Researcher: A helical glutamate sits at the heart of the site on our target, a YlxR domain-containing protein from Negativicutes. The target sequence is: MKGQKNIPERMCLGCRTVHPKKDMIRVVRSPENVYSVDMTGKSPGRGAYICRNEECFRRAEKEHGFERAFKSKMEVAIYETLRKEIFQDEVASKES

The binder is an antibody Fv, starting as: VH: QVQLQESGPGLVKPSETLSLTCTVSGFSVGGYNLHWVRQAPGKGLEWLGVINSSGKTKYNTPFTSRLTISVDTSKNQFSLKLSSVTAADTAVYYCARYAFGADVHWGQGTLVTVSS VL: EIVLTQSPDFQSVTPKEKVTITCRASQSILLLLHWYQQKPDQSPKLLIKHARLLQSGIPSRFSGSGSGTDFTLTINSLEAEDAATYYCQQSFNNPWTFGQGTKLEIK

Computed backbone of the complex, before any changes:
């Protein structure tokens, strides 16, 4: 990773491979210890990255990648809330 | 700075179409989920519908036959049309932008009265 | 459709007292519950998102707790400016739904 030019990269917590930040989702633990998806990349707090797919999220959850990155235990409701926000379409109920 | 502002006629006759526009600044309408919510005088808040960044819509069940939400990206606006109105449609109408993480911004609201 | 039931509907409160407002969802909505304050002739103002996250510019006397189906908004040491109607709102599913509101007045 030495010599990376202007393209910031981070390691995905799930697949553990490096990708451009723009291709991933930032999950943030705020200074108030609240977890959320950060679409701006600028929300204050400790950030961690995953690829935008359910497999990478599932792996990160199963292997405690979020908890290591955030140095905190995470309750089940937090995982389920993040999963829903990341992968559920807000207009996703197919209304024919 | 994100801002939304509703505009349109304050008085609409029964059986006609209520038409409102939300003009936004600080963001592009094409990049967000855009909502309409209303509040009848002295009542609670009622969600009407949403249009997403792909132009797909979802409407609250009581309104599916009467409600149209649309976007005009060239004017940075989105709009509401509610057909066949009655006095029960008298309310303050709000537009709102919603983004991931419950990042929500509301307009100031506009009162629409349905009266003969 | 997810029904949100607030309690109480109305409360008259002495300044400096602690106020607790509850919101119960008809099914689990995880942490996807948000609290709004609305004063007359104003749009709703977001106080707390995701059940617990105090929004920027909101006084620290406001706090939120809960998950799943039972949620609480707390005002520690009520101030006169807190007289308003408070709503909970869920974003778990469309349609969004709101609680019926809790009106707080100053004694």
């Amino acid at each position: 990773m030495k010599g990376q030019k202007n393209i910031p990269e981070r390691m995905c917590l799930g697949c553990r491979t490096v990708h451009p930040k723009k291709d991933m989702i930032r999950v943030v633990r705020s200074p108030e210890n609240v977890y959320s998806v950060d679409m701006t990349g600028k929300s204050p707090g400790r950030g961690a990255y995953i690829c935008r797919n359910e497999e990478c999220f599932r792996r990160a959850e199963k292997e405690h990648g979020f908890e290591r990155a955030f140095k905190s235990k995470m309750e089940v409701a937090i995982y389920e809330t993040l999963r829903k926000e990341i992968f559920q379409d807000e207009v996703a109920s197919k209304e024919s | 700075q994100v801002q939304l502002q509703e505009s349109g006629p304050g008085l609409v006759k029964p059986s006609e179409t209520l038409s409102l526009t939300c003009t936004v600044s600080g963001f592009s309408v094409g990049g967000y989920n855009l909502h309409w919510v209303r509040q009848a005088p002295g009542k609670g808040l009622e969600w009407l519908g949403v249009i997403n960044s792909s132009g797909k819509t979802k409407y609250n069940t009581p309104f599916t036959s009467r409600l149209t939400i649309s976007v005009d990206t060239s004017k940075n606006q989105f709009s509401l049309k509610l057909s066949s109105v009655t006095a029960a449609d008298t309310a303050v109408y709000y537009c709102a932008r919603y983004a991931f993480g419950a990042d929500v911004h509301w307009g100031q609201g506009t009162l629409v009265t349905v009266s003969s | 459709e997810i029904v949100l039931t607030q309690s109480p509907d109305f409360q008259s409160v002495t300044p400096k007292e602690k106020v607790t407002i509850t919101c119960r969802a008809s099914q689990s909505i995880l942490l996807l519950l948000h609290w709004y304050q609305q004063k007359p002739d104003q749009s709703p103002k977001l106080l707390i998102k995701h059940a617990r996250l105090l929004q920027s510019g909101i006084p620290s006397r406001f706090s939120g707790s809960g998950s799943g189906t039972d949620f609480t908004l707390t005002i520690n040491s009520l101030e006169a400016e807190d007289a308003a109607t408070y709503y909970c709102q869920q974003s778990f599913n469309n349609p969004w739904t709101f609680g019926q509101g809790t009106k707080l007045e100053i004694k």

Modeller: All structures and binding effects here come from prediction, not laboratory measurement. H: and L: mark the binder's heavy and light chains, each numbered sequentially, and target residues have no prefix. That glutamate, Glu85, accepts a hydrogen bond from L:His50 and lies against H:Phe100 and L:Leu32.

Researcher: What does H:F100E do in CDR-H3?

Modeller: The calculation has no real preference, so the start remains the working design. H:Glu100 keeps the contact with Met39 and, in a shifted pose, trades packing on Glu85 for a salt bridge to the target's Arg52. Gain and loss may cancel.

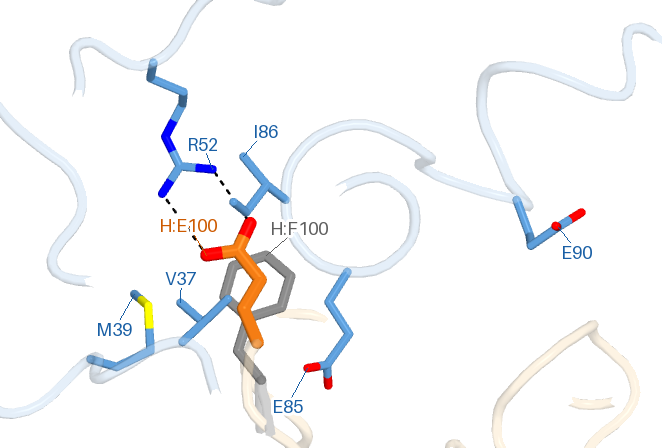
H:F100E near Met39, Arg52 and Glu85, with the old side chain gray, the new one orange and target residues blue. Dashes in these pictures mark polar contacts in a single prediction; some don't hold up in repeat predictions, and the text doesn't count them.

Researcher: And L:L32F, in CDR-L1?

Modeller: It is disfavored by the calculation. L:Leu32 nestles against Thr81, Lys84 and Glu85, whereas the phenylalanine design cannot be placed reliably. The ring is probably too bulky to sit against this helix.

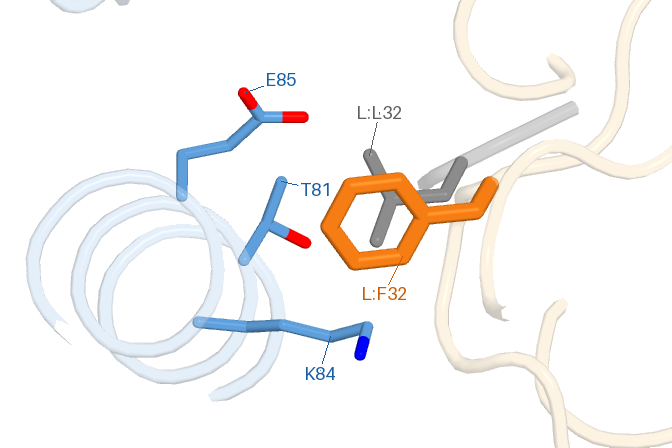
L:L32F beside Thr81, Lys84 and Glu85.

Researcher: How about L:L53K, in CDR-L2?

Modeller: It comes out about level and is not kept. Lysine touches Val34 as leucine does, presumably through its long hydrocarbon stem. The pose shifts and H:Tyr98 gains a hydrogen bond to Glu85, without net benefit.

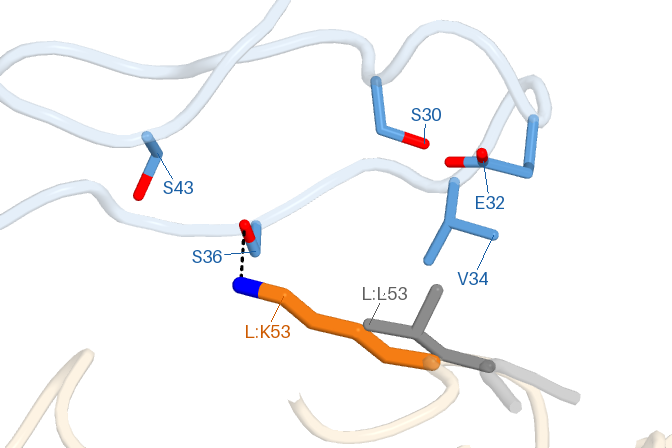
L:L53K near Glu32, Val34 and Ser36.

Researcher: What happens with L:N93D, in CDR-L3?

Modeller: The calculation is indifferent, so asparagine stays. L:Asn93 only grazes Lys84, while aspartate rests against the target's Lys94. Despite their opposite charges, no salt bridge is predicted.

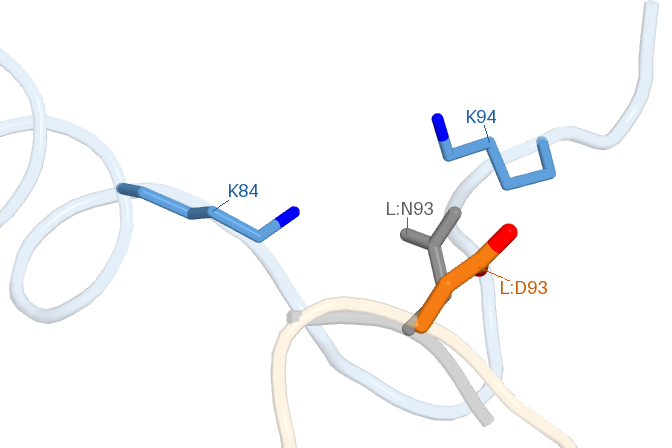
L:N93D with Lys84 and Lys94.

Researcher: And L:R52Y, in CDR-L2?

Modeller: The calculation strongly disfavors it. L:Arg52 forms a salt bridge with Glu75, and with tyrosine no trustworthy complex emerges. A rigid ring may fit poorly here, so this does not establish that the charge is needed.

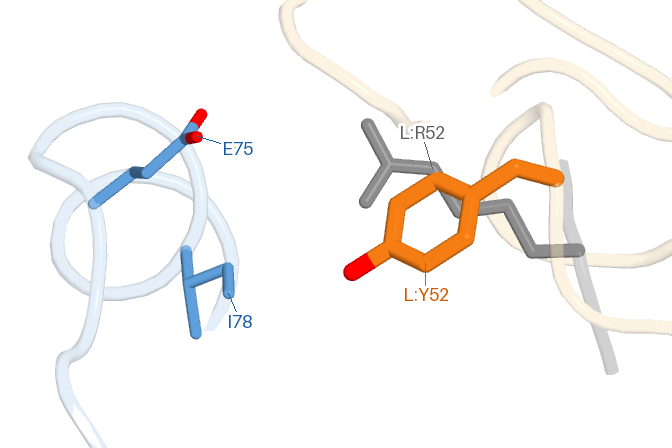
L:R52Y near Glu75 and Ile78.

Researcher: What about L:N94Y, in CDR-L3?

Modeller: This swap is favored and enters the working design. L:Asn94 hardly reaches Val91, but tyrosine lies against both Glu90 and Val91, suggesting that its broad ring covers surface the small amide misses. The pose also adjusts, bringing H:Phe100 onto Ile25 and moving L:Leu53 from Val34 to Asp38.

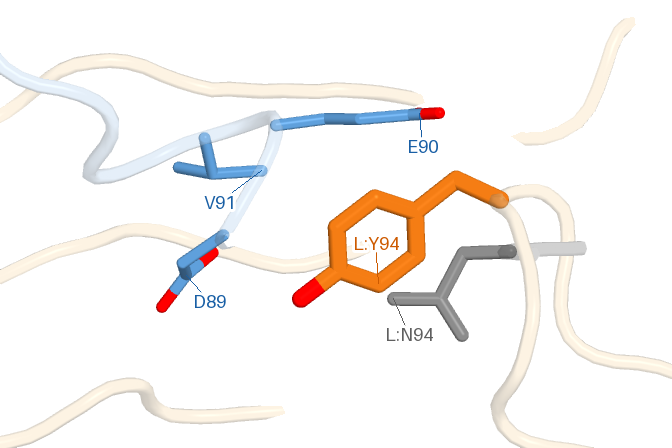
L:N94Y beside Asp89, Glu90 and Val91.

Researcher: How does H:A102E fare, in CDR-H3?

Modeller: It is favored by the calculation and carried forward. Alanine has no consistent partner, whereas H:Glu102 reaches Thr40, so length may matter more than charge. As the pose shifts, H:Lys56 meets Val91 and the Glu90 backbone, H:Phe100 gains Val37, and L:Leu53 leaves Asp38. The benefit could therefore be partly indirect.

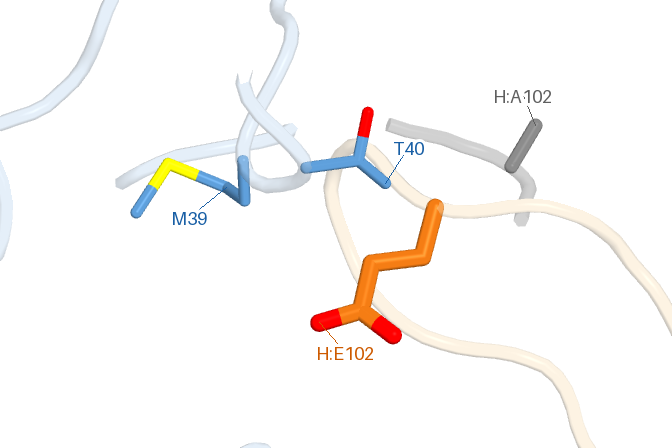
H:A102E near Met39 and Thr40, with the old binder laid onto the new pose.

Researcher: What about L:L30H+L:L32K+L:Y94N, across CDR-L1 and CDR-L3?

Modeller: The combination is heavily disfavored and yields no dependable pose. In the working design, the leucines cover Glu80, Thr81, Lys84 and Glu85, while L:Tyr94 touches Glu90 and Val91 and hydrogen-bonds to Asp89. Polar replacements plausibly undo that packing, but no single swap can take the blame.

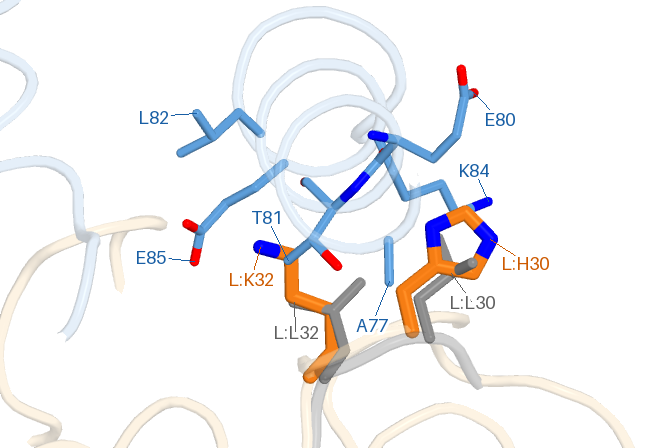
L:L30H+L:L32K near Glu80, Thr81, Lys84 and Glu85, with the variant laid onto the earlier design's pose.

Researcher: And L:F92Y, in CDR-L3?

Modeller: It makes little difference and is set aside. Either ring lies against Lys84, and the hydrogen bond to that lysine comes from the binder's backbone, so the added hydroxyl seems to contribute little. Nearby, L:Tyr94 loses its bond to Asp89.

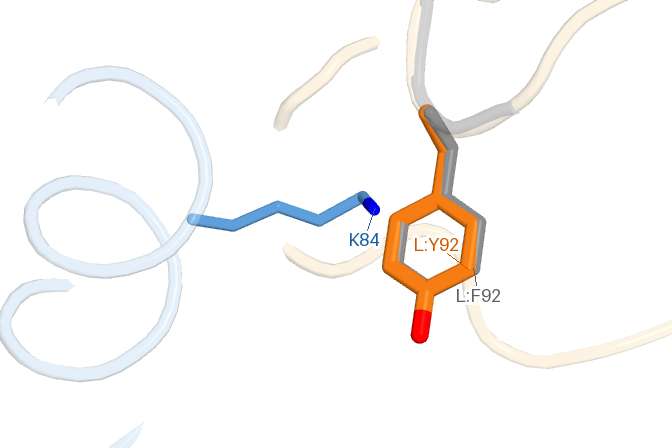
L:F92Y beside Lys84.

Researcher: What does L:F92Q do at the same position?

Modeller: The calculation disfavors it sharply. Glutamine retains the packing and backbone bond with Lys84, yet H:Asn33, H:Asn52 and H:Lys56 lose hydrogen bonds to the stretch from Asp89 to Val91. An aromatic ring here may help hold the wider interface in register.

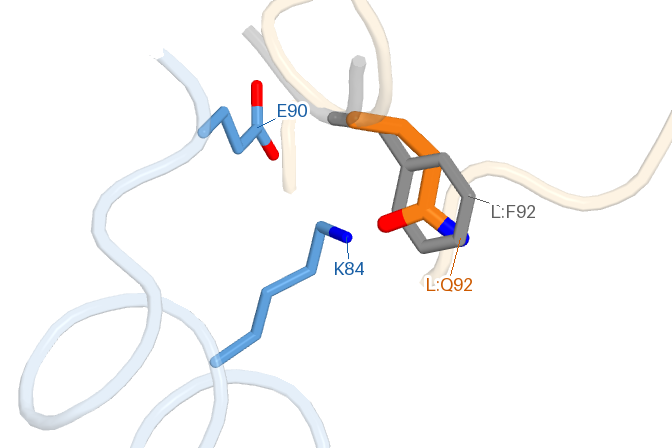
L:F92Q with Lys84 and Glu90.

Researcher: How about H:F100L+L:R52L+L:F92Y, spanning CDR-H3, CDR-L2 and CDR-L3?

Modeller: Together they are favored, and all join the working design. H:Leu100 keeps Val37, Glu85 and Ile86 but gives up the ring's contacts with Ile25, Met39 and the target's Arg52. L:Leu52 still touches Val34, a natural partner for leucine, without the Glu75 salt bridge. L:Tyr92 holds Lys84 as before, and L:Leu31 loses Ile78. These thinner contacts do not explain the gain. L:F92Y alone is neutral, and neither other swap is isolated, so the credit goes to the set.

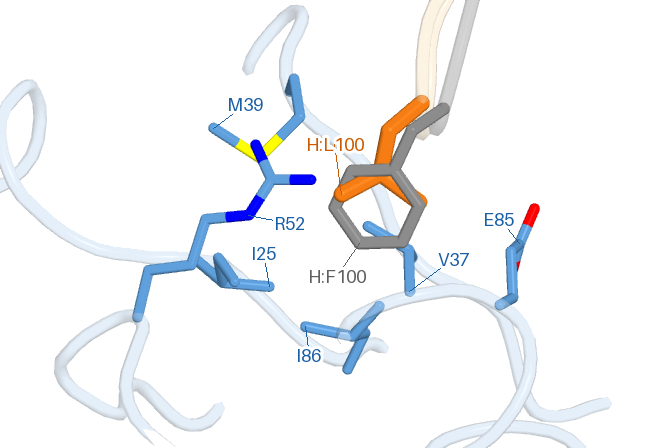
H:F100L among Ile25, Val37, Met39, Arg52, Glu85 and Ile86.

Researcher: What comes of L:L30Q, in CDR-L1?

Modeller: It is strongly disfavored. Leucine rests on Glu80 and Thr81, and glutamine hydrogen-bonds to both. However, the pose moves, and neighboring L:Leu31 loses its packing and backbone bond with Thr81. The new bonds, which must compete with water, apparently cannot repay that loss.

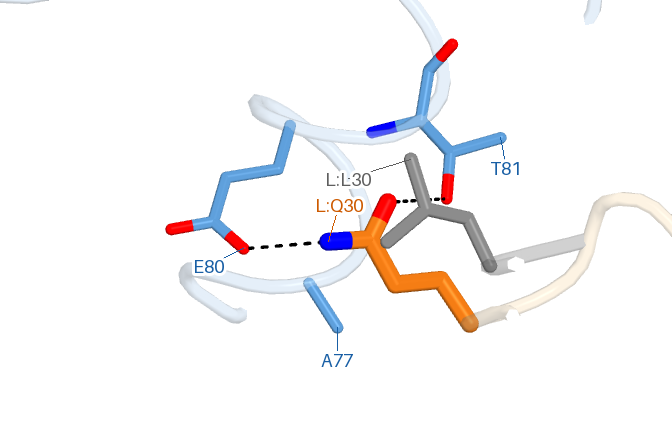
L:L30Q beside Ala77, Glu80 and Thr81.

Researcher: And H:G101Y, in CDR-H3?

Modeller: That design is disfavored by a wide margin. H:Gly101 makes a backbone-to-backbone hydrogen bond with Met39. Tyrosine instead contacts Ser36, Val37 and Glu85, bonding to the last, while H:Leu100 loses Val37 and Ile86 and L:Leu52 loses Val34. Glycine probably allows a close approach that a large side chain prevents.

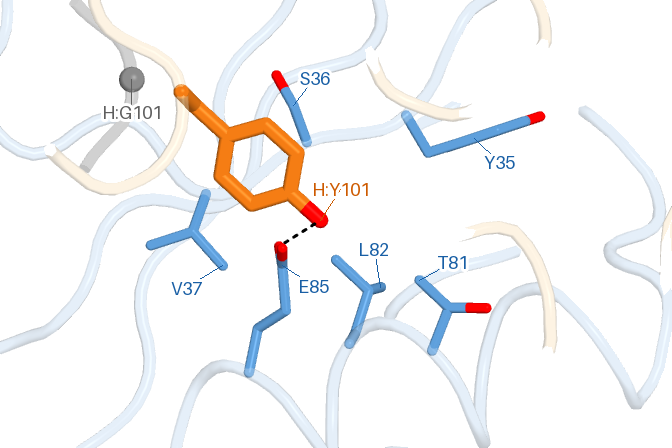
H:G101Y near Ser36, Val37 and Glu85, with the old binder laid onto the new pose.

Researcher: What about L:Y94N on its own?

Modeller: The calculation disfavors it. Asparagine bonds to the Glu90 backbone but gives up tyrosine's packing on Val91, and H:Tyr98 loses its bond to Glu85. Covering the nonpolar valine again appears useful.

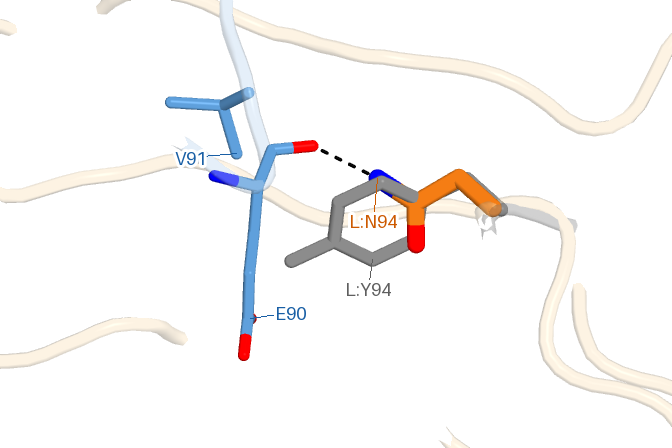
L:Y94N beside Glu90 and Val91.

Researcher: How does H:N52L do, in CDR-H2?

Modeller: It is roughly a tie, so asparagine remains. The contact moves from Val91 to Asp89, and the L:Ser91 backbone gains a bond to Gln88. Against that, L:Tyr94 leaves Val91 and H:Tyr98 loses its Glu85 bond, so the changes seem to offset each other.

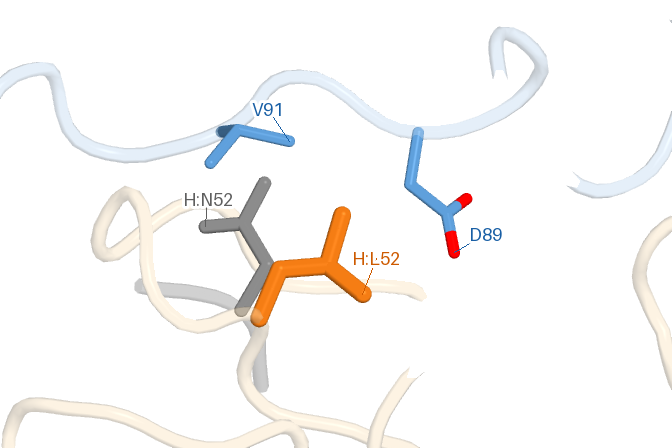
H:N52L near Asp89 and Val91.

Researcher: And L:L53V, in CDR-L2?

Modeller: Valine is strongly disfavored by the calculation. Both side chains touch Val34, so the contacts offer no explanation. Since lysine is tolerated in the starting design, valine's shorter reach or its branching near the backbone might be responsible.

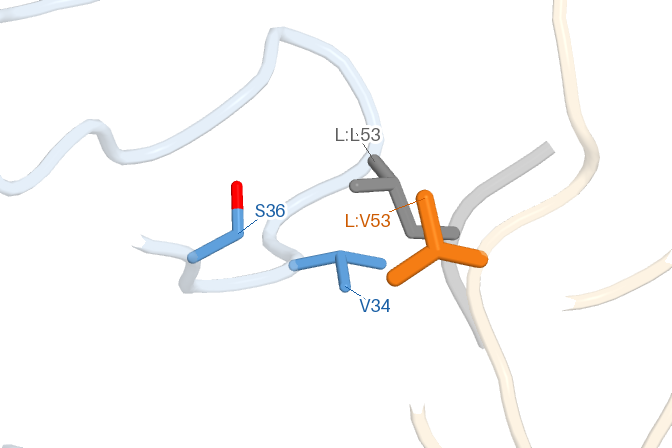
L:L53V beside Val34 and Ser36.

Researcher: What does L:Y92F do, back in CDR-L3?

Modeller: Neither ring is preferred, and tyrosine stays. The packing and backbone bond with Lys84 persist, again suggesting that the hydroxyl is dispensable.

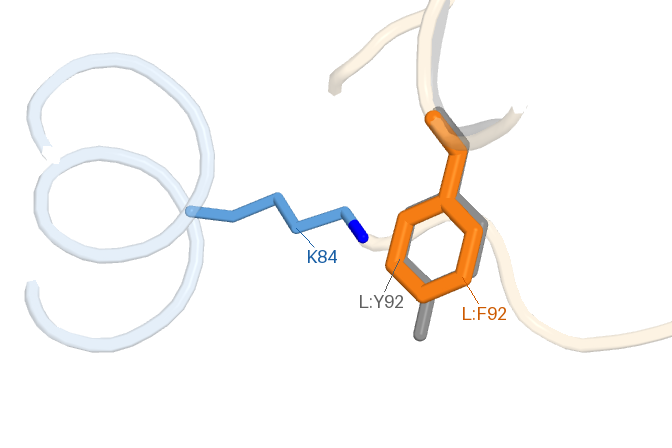
L:Y92F beside Lys84.

Researcher: And L:Y94D, in the same loop?

Modeller: It is disfavored. Tyrosine leans on Val91, whereas aspartate finds no lasting contact. A short, charged side chain seems ill suited to covering valine, especially beside the acidic Glu90.

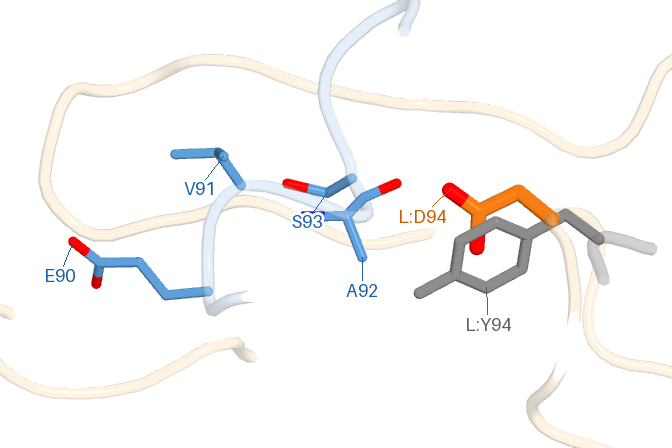
L:Y94D near Glu90, Val91, Ala92 and Ser93.

Researcher: Which design comes out best overall?

Modeller: The working design carrying H:F100L+H:A102E+L:R52L+L:F92Y+L:N94Y is strongly favored over the start, and its interface is predicted with confidence. Its sequence is: VH: QVQLQESGPGLVKPSETLSLTCTVSGFSVGGYNLHWVRQAPGKGLEWLGVINSSGKTKYNTPFTSRLTISVDTSKNQFSLKLSSVTAADTAVYYCARYALGEDVHWGQGTLVTVSS VL: EIVLTQSPDFQSVTPKEKVTITCRASQSILLLLHWYQQKPDQSPKLLIKHALLLQSGIPSRFSGSGSGTDFTLTINSLEAEDAATYYCQQSYNYPWTFGQGTKLEIK

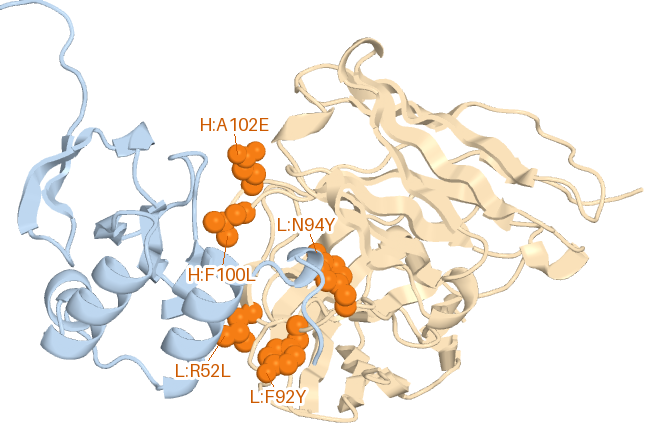
The whole final complex, with the target pale blue, the binder pale orange and side chains that differ from the start as orange spheres.

Researcher: What does this target want from a binder?

Modeller: Along the helix bearing Glu80, Thr81 and Lys84, the predictions favor leucine packing from L:Leu30, L:Leu31 and L:Leu32, with Glu85 hydrogen-bonded by L:His50 and H:Tyr98. They favor a ring against Lys84, either L:Tyr92 or L:Phe92, and L:Tyr94 against Val91.

In CDR-H3, they favor H:Gly101 against the Met39 backbone and H:Glu102 reaching Thr40. H:Leu100 on Val37 and Ile86, and L:Leu52 on Val34, are supported only as part of a combination. Val34 also meets L:Leu53, where a long side chain appears to suit.

The swaps to avoid, by these predictions, put rings in place of L:Leu32, L:Leu52 or H:Gly101, valine in place of L:Leu53, glutamine in place of L:Leu30 or L:Tyr92, or small polar residues in place of L:Tyr94. Here, the calculation generally favors preserving close packing over adding hydrogen bonds at its expense.